The target is a DUF971 domain-containing protein from an Acidobacteriota bacterium: MTESYDRQAPETLALTGDNHVLQINWDDAHVSRHRLDALRAECPCAHCQGHSPEQSLNLTPAQFAGIQLTDMAVVGRYAYNLVFSDGHNTGIYTLKILYELPNSA

The starting design is a 64-residue minibinder: QNSREYFELSRREVREVVDKLKKEGKTSQEELEAYFKKRYEEYKKEGYSRQFRIIVRAWIGLLL

Structure prediction before any mutation:
């Protein structure tokens, strides 16, 4: 069972050589391994989450095969704005999101 | 073979650089990034610039 996020901080950040997986080692020994296509499909921004029942997007990692990260910018002291190779840059991924999201890699 | 390795950087490594450069009066993100780029190119002697740059920027923003 994955621990719940409280105040854990990243201890190590890593990207794979193919730029397809983001790894975070946390200061409580928890390890996050996220495929970038999965992160893109899980983007928390309003557009990606859908604005109404008629406009559900149902995004899947397969739709973003081969997507890479182009930037990872801090928002406040608690989140990252992940910028993807398709130009999508509206997602704010909090440390809680990154910690609690199930590993996809 | 490089696709199996992580371009990784720890909080400790970045904090050491930030503390060093603050003593030299260098606190801008651009100055910090330039230092890491120079060190990376000298140490690795390879072109691992994009992934390493992303990680460096992620750390500088968090720690600075």
């Amino acid at each position: 069972m994955t621990e719940s996020y409280d105040r854990q901080a990243p201890e190590t950040l890593a990207l794979t050589g193919d730029n397809h997986v983001l790894q975070i080692n946390w200061d409580d020994a928890h390890v996050s391994r996220h495929r970038l296509d999965a992160l893109r499909a899980e983007c928390p921004c309003a557009h990606c989450q859908g604005h109404s029942p008629e406009q559900s997007l149902n995004l899947t990692p397969a739709q973003f095969a081969g997507i890479q990260l182009t930037d990872m910018a801090v928002v406040g002291r608690y989140a990252y704005n992940l910028v993807f190779s398709d130009g999508h840059n509206t997602g704010i991924y909090t440390l809680k999101i990154l910690y609690e999201l199930p590993n996809s890699a | 073979q490089n696709s199996r390795e992580y371009f990784e950087l720890s909080r400790r490594e970045v904090r050491e650089v930030v503390d060093k450069l603050k003593k030299e009066g260098k606190t801008s993100q651009e100055e910090l990034e330039a230092y890491f780029k120079k060190r990376y190119e000298e140490y690795k002697k390879e072109g691992y610039s994009r992934q390493f740059r992303i990680i460096v920027r992620a750390w500088i923003g968090l720690l600075l």

The site centers on the target strand running from E11 to T16, which pairs with the binder's strand through backbone hydrogen bonds. The binder's third helix lies alongside, covering target L13 and L15 and reaching L69 through M72 and Y80.

All structures and effects here are computed by a structure prediction model, and none is measured in a lab. Each candidate is compared with the parent, the best design up to that point.

## Candidate 1: I54N

Binder I54, in the third helix, packs against target L15, L69, T70 and D71. The predicted effect of asparagine here is negative. N54 hydrogen-bonds to the target's L69 backbone and still touches D71, but leaves L15 and T70. The polar bond probably does not repay the lost nonpolar packing.

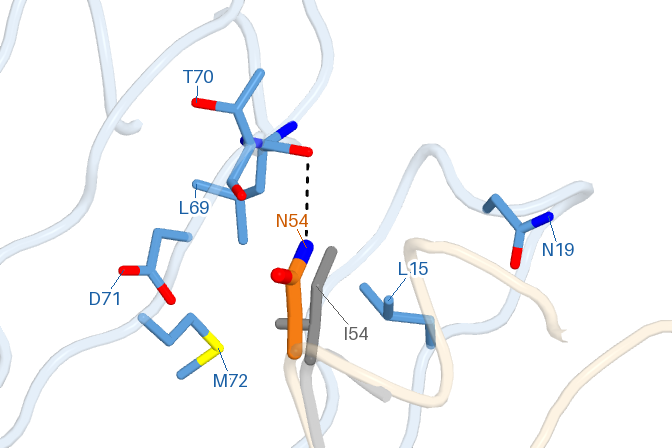
I54N near target L15 and L69 through M72, with the old side chain gray, the new one orange and the target's residues blue. Throughout, dashed lines are the polar contacts of just the one model drawn; the text follows the consensus of the predictions, so the two can differ.

## Candidate 2: I54Y

A larger residue, tyrosine, replaces the same isoleucine between target L15 and L69 through D71. This candidate is much less likely to bind, by the model. Y54 keeps those neighbors and adds target M72, but the binder's N-terminal loop loses hydrogen bonds to target G17 and Q23. The ring may be too bulky to let the binder seat well.

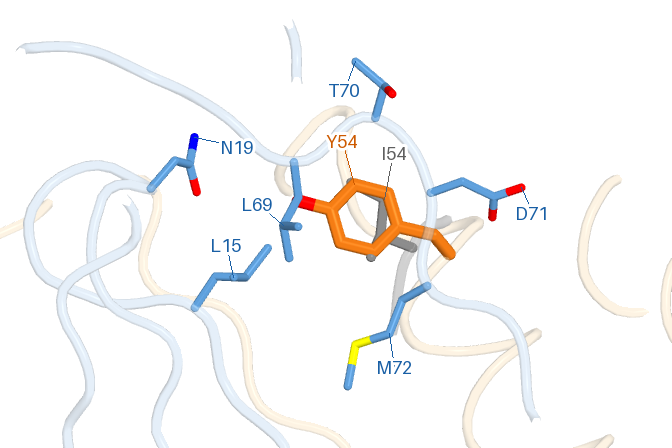
I54Y beside target L15 and L69 through M72.

## Candidate 3: A58R

Binder A58 rests on target M72 and Y80, and its backbone hydrogen-bonds to Y80. Arginine is predicted to be very harmful. The model cannot place this binder reliably, plausibly because a long, charged side chain has no room where a methyl group sat.

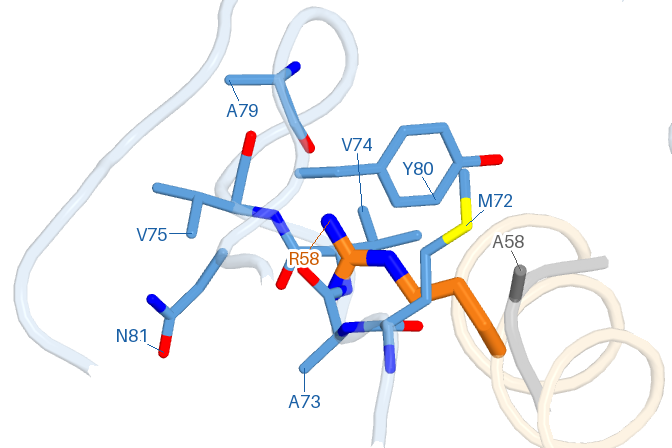
A58R laid onto the parent's pose, near target M72, V74 and Y80.

## Candidate 4: E8M

On the binder's strand, E8 lies against target T12 and A14. Methionine is expected to hurt. M8 touches the same residues, while the neighboring loop loses contacts with target A14, G17 and Q23. A nonpolar side chain seems to gain nothing here.

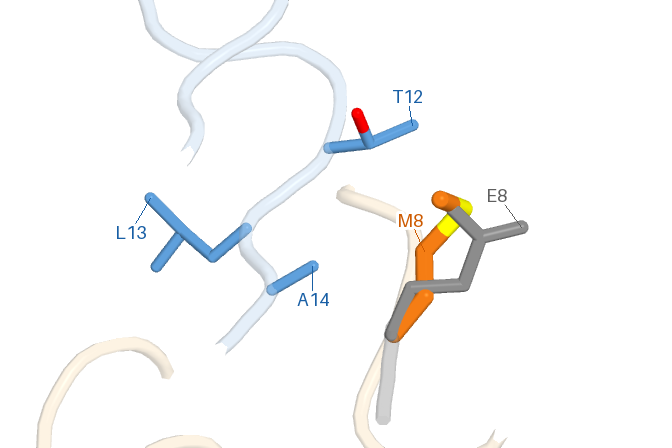
E8M beside target T12, L13 and A14.

## Candidate 5: I55A

Binder I55 reaches from the third helix onto target L13, A14 and L15. Trimming it to alanine is computed to be highly unfavorable. The binding arrangement becomes uncertain, suggesting that the interface depends on filling this hydrophobic space.

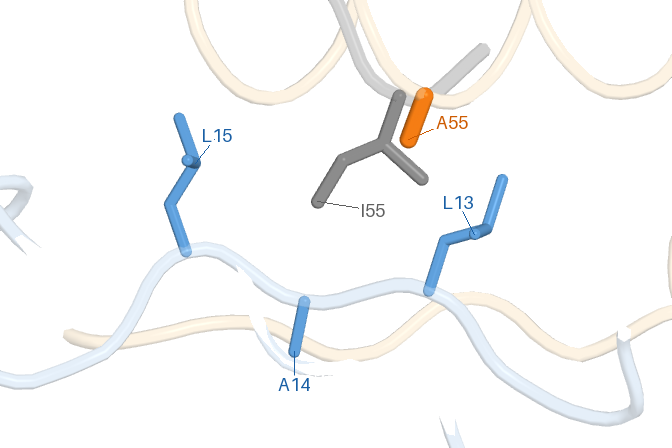
I55A facing target L13, A14 and L15.

## Candidate 6: L62Y

Near the binder's C-terminus, L62 contacts target P10 and R77. Tyrosine is predicted to be helpful, and this candidate becomes the parent. Y62 retains only the P10 contact. Aromatic rings often stack well on proline, which may explain the gain.

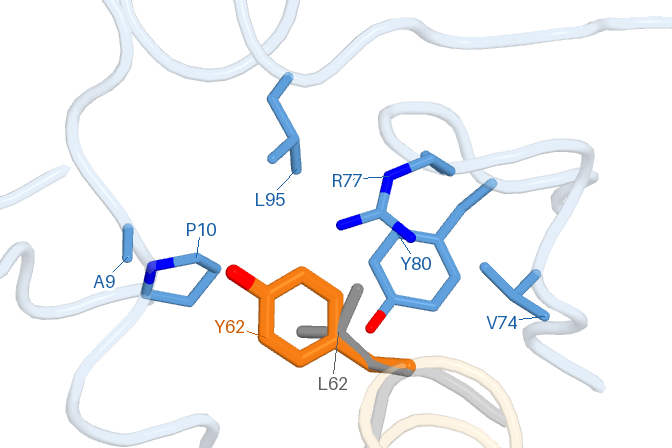
L62Y near target P10, R77 and Y80.

## Candidate 7: Y6E

Binder Y6, in the N-terminal loop, covers target A14, T16 and Q23 and hydrogen-bonds to Q23. With glutamate, the predicted effect is negative. E6 touches only T16, and binder E5 ends up near the like-charged target D18. Losing the ring's broad surface is the likely cost, perhaps compounded by repulsion.

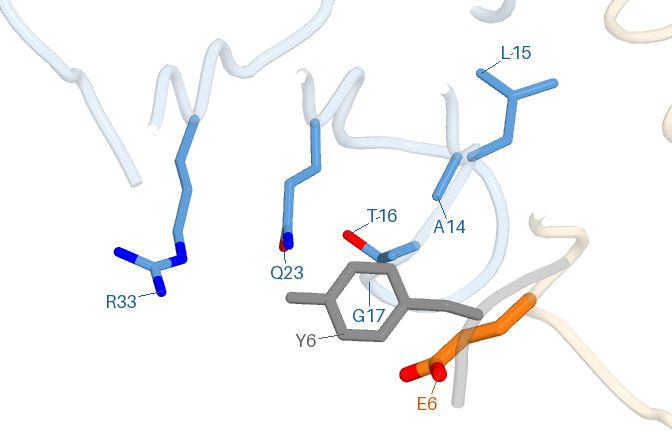
Y6E near target A14, T16 and Q23.

## Candidate 8: W59Q

The ring of binder W59 spans target P10 through L13. A binder with glutamine here is far less likely to bind, by the model. No dependable complex emerges, probably because a small polar side chain cannot replace such a wide packing surface.

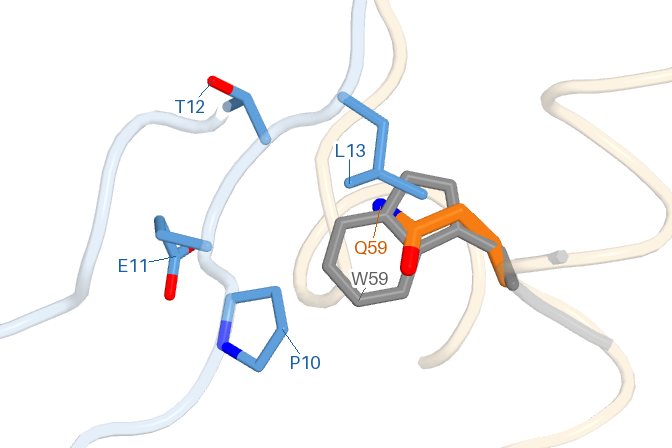
W59Q against target P10 through L13.

## Candidate 9: K37A

Binder K37 sits in the second helix and has no lasting contact with the target. Alanine is computed to be unfavorable. A37 also stays off the interface, while contacts with target Q23 and N19 lapse elsewhere. The cause is unclear and presumably indirect.

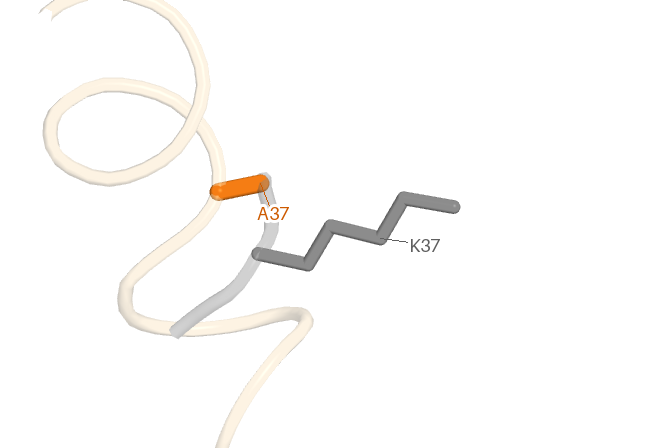
K37A, with the old binder laid onto the new pose and no target residue close enough to draw.

## Candidate 10: E8Q

In the current parent, binder E8 touches target A14. Swapping it for neutral glutamine is predicted to be harmful. Q8 contacts both T12 and A14, but the loop again loses its bonds to target G17 and Q23. Both replacements at this position remove the charge, so it may matter, although the contacts do not show why.

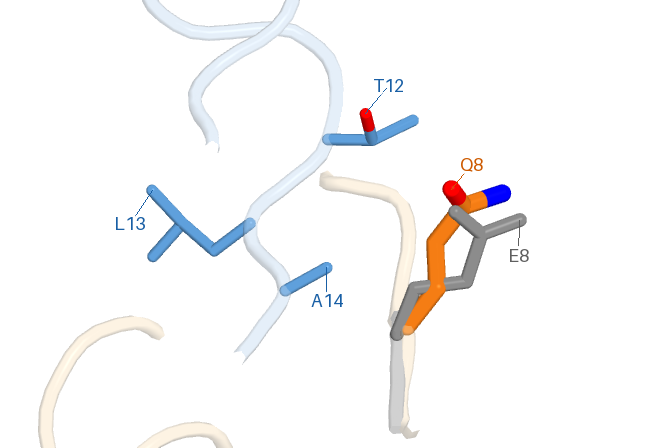
E8Q beside target T12, L13 and A14.

## Candidate 11: R11E

Binder R11, at the start of the first helix, hydrogen-bonds to the backbones of target P10 and E11 and packs against E11. Reversing its charge is expected to hurt. Only the backbone pairing with target E11 survives. Glutamate cannot donate arginine's side-chain hydrogen bonds and probably repels the target's glutamate.

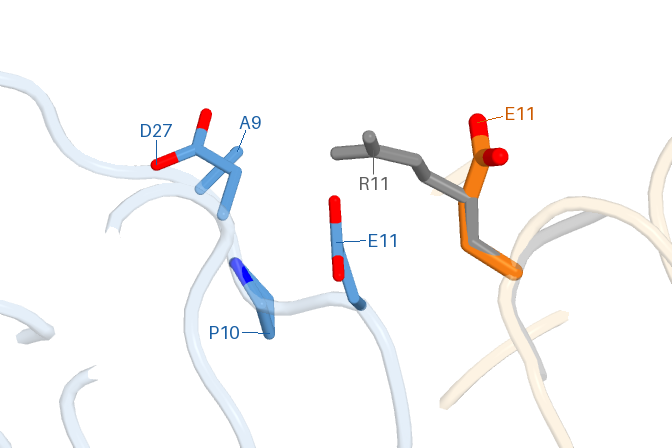
R11E near target P10, E11 and D27.

## Candidate 12: F7Y

Binder F7 pairs through its backbone with target L15 and leans on G17. Adding a hydroxyl group to make tyrosine has a negative predicted effect. Y7 keeps the pairing but loses G17, and the preceding loop releases target G17 and Q23. The hydroxyl may nudge this end of the strand out of position.

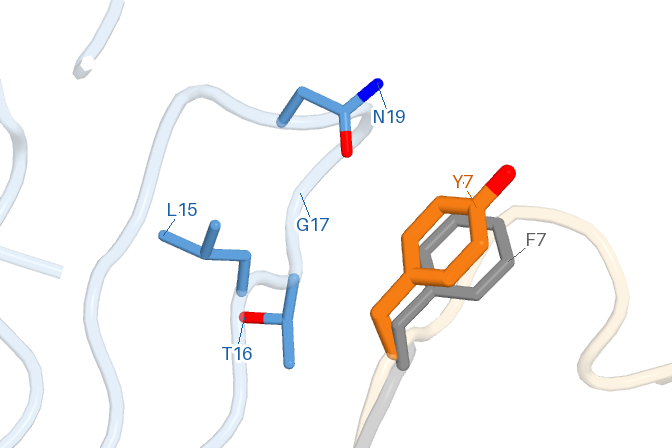
F7Y beside target L15, G17 and N19.

## Candidate 13: I55F

Phenylalanine replaces binder I55, which contacts target L13, A14 and L15. The substitution is computed to be favorable and is carried forward. F55 keeps those contacts and extends to target L22 and M72, apparently filling the hydrophobic pocket more completely. Binder R50 and Q51 gain hydrogen bonds to the target's L69 backbone and N19, respectively. The loop's bonds to target G17 and Q23 disappear, so they seem dispensable.

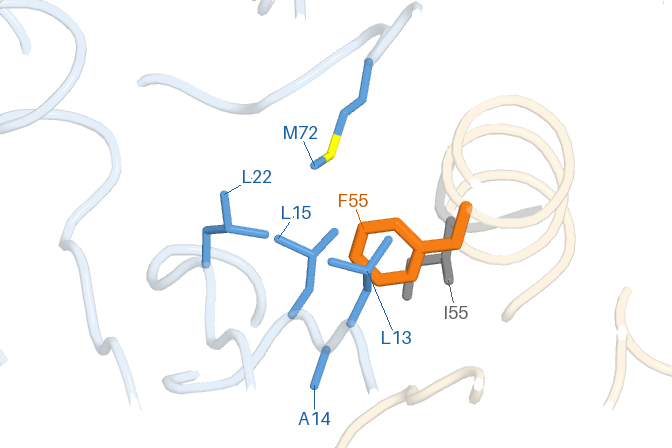
I55F among target L13, L15, L22 and M72.

## Candidate 14: Y48L

Binder Y48, at the start of the third helix, makes no consistent target contact. Leucine is expected to help, and it joins L62Y and I55F in the parent. L48 does not engage the target either, but a salt bridge appears between binder R4 and target D18. A shift within the binder's fold could be responsible, though the contacts do not establish this.

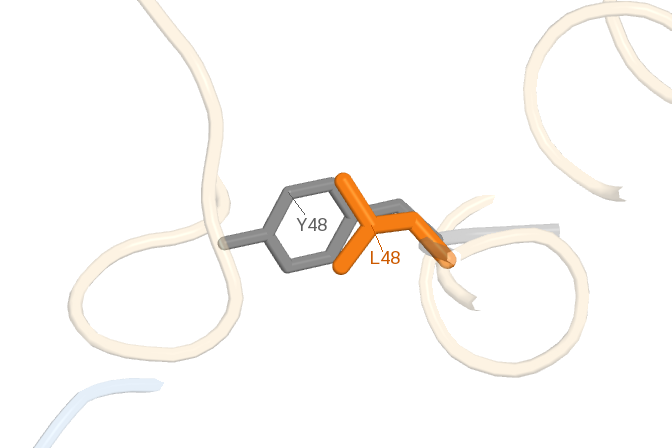
Y48L, with no target residue close enough to draw.

## Candidate 15: L9A

Binder L9 contributes a backbone hydrogen bond to target L13. Shortening it to alanine is predicted to be very harmful. A9 keeps that bond, yet the pairing of binder F7 with target L15 and the salt bridge to target D18 are lost. The leucine side chain may brace the strand against the rest of the binder.

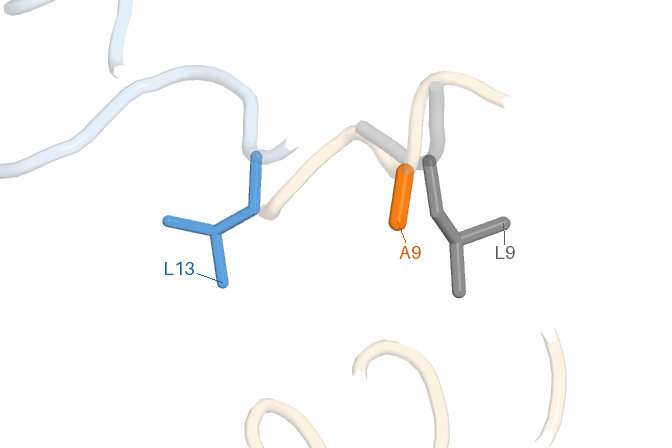
L9A beside target L13.

## Candidate 16: R11E

This charge reversal is now made in the updated parent, where binder R11 still contacts target P10 and E11. Again the candidate is less likely to bind, by the model. The glutamate keeps both packing and backbone pairing with target E11, but not the hydrogen bond to P10. That loss, shared by both R11E candidates, and the like charges are the probable causes.

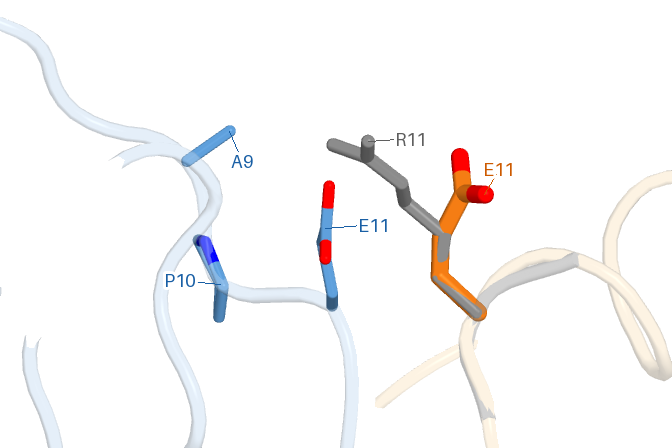
R11E near target A9, P10 and E11.

## Candidate 17: F55M

Binder F55 occupies the pocket lined by target L13, A14, L15, L22 and M72. The predicted effect of methionine is strongly negative. M55 reaches neither L22 nor M72, and binder R4, R11 and R50 lose polar contacts with the target. A slim, flexible chain seems to fill the pocket less well than a rigid ring.

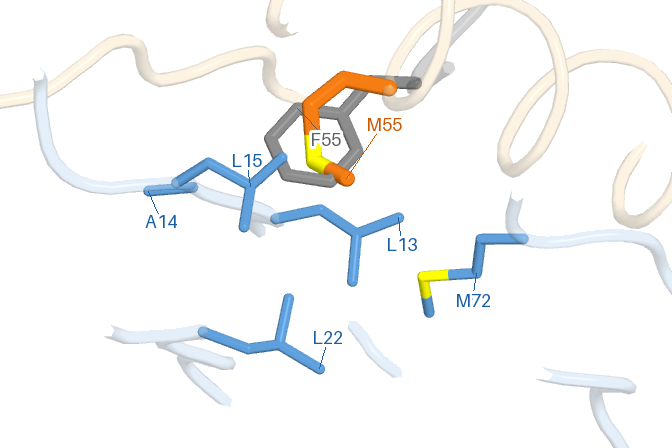
F55M among target L13, L15, L22 and M72.

## Candidate 18: F55Y

Tyrosine adds a hydroxyl to binder F55, whose ring packs on target L13 through L15, L22 and M72. This is computed to be highly unfavorable. Y55 hydrogen-bonds to the target's L15 backbone but stops packing on L15, L22 and M72, and binder F7 loses its pairing with L15. The hydroxyl probably suits the nonpolar pocket poorly and may compete with the strand for that backbone.

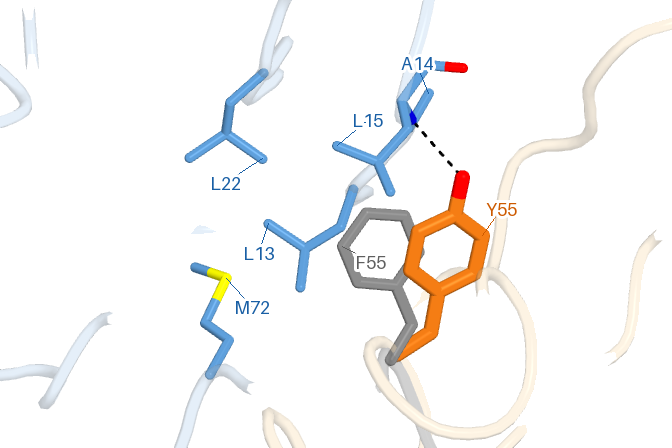
F55Y among target L13, L15, L22 and M72.

## The resulting design

The best design is candidate 14, carrying Y48L/I55F/L62Y: QNSREYFELSRREVREVVDKLKKEGKTSQEELEAYFKKRYEEYKKEGLSRQFRIFVRAWIGYLL

Its interface is modelled with confidence, and it is much more likely to bind than the starting design, by the model.

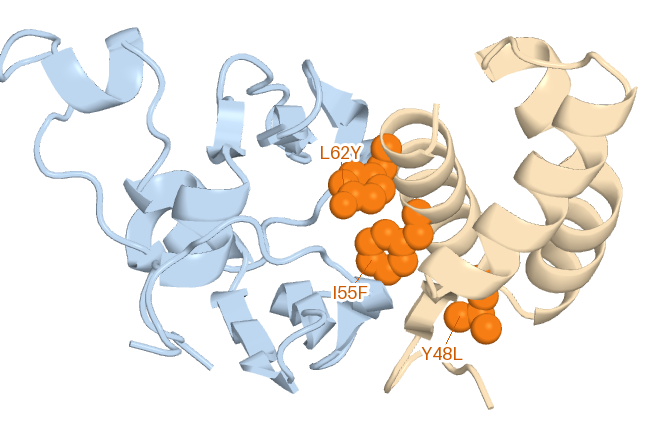
The final complex, with the target pale blue, the binder pale orange and the side chains that differ from the start as orange spheres.

## What the target prefers

The predictions favor a binder strand paired with target L13 and L15, next to a helix that covers the adjoining hydrophobic surface. On that helix, position 55 does best with phenylalanine, which reaches target L22 and M72; smaller side chains and a hydroxyl-bearing ring fare worse. Around it, the model prefers a medium-sized nonpolar isoleucine at 54, a small alanine at 58 against target M72 and Y80, and aromatic rings at 59 and 62 near target P10.

In and around the binder's strand, the predictions favor keeping Y6, F7, E8 and L9, with arginine at 11 beside target P10 and E11. Binder R4 and R57 form modelled salt bridges with target D18 and D71, though neither is tested by substitution. Away from the interface, lysine at 37 and leucine at 48 are preferred for unclear reasons.

By these predictions, the changes to avoid are bulky side chains at 54 or 58, polar groups at 54 or 55, smaller residues at 9, 55 or 59, and negative charge at 6 or 11.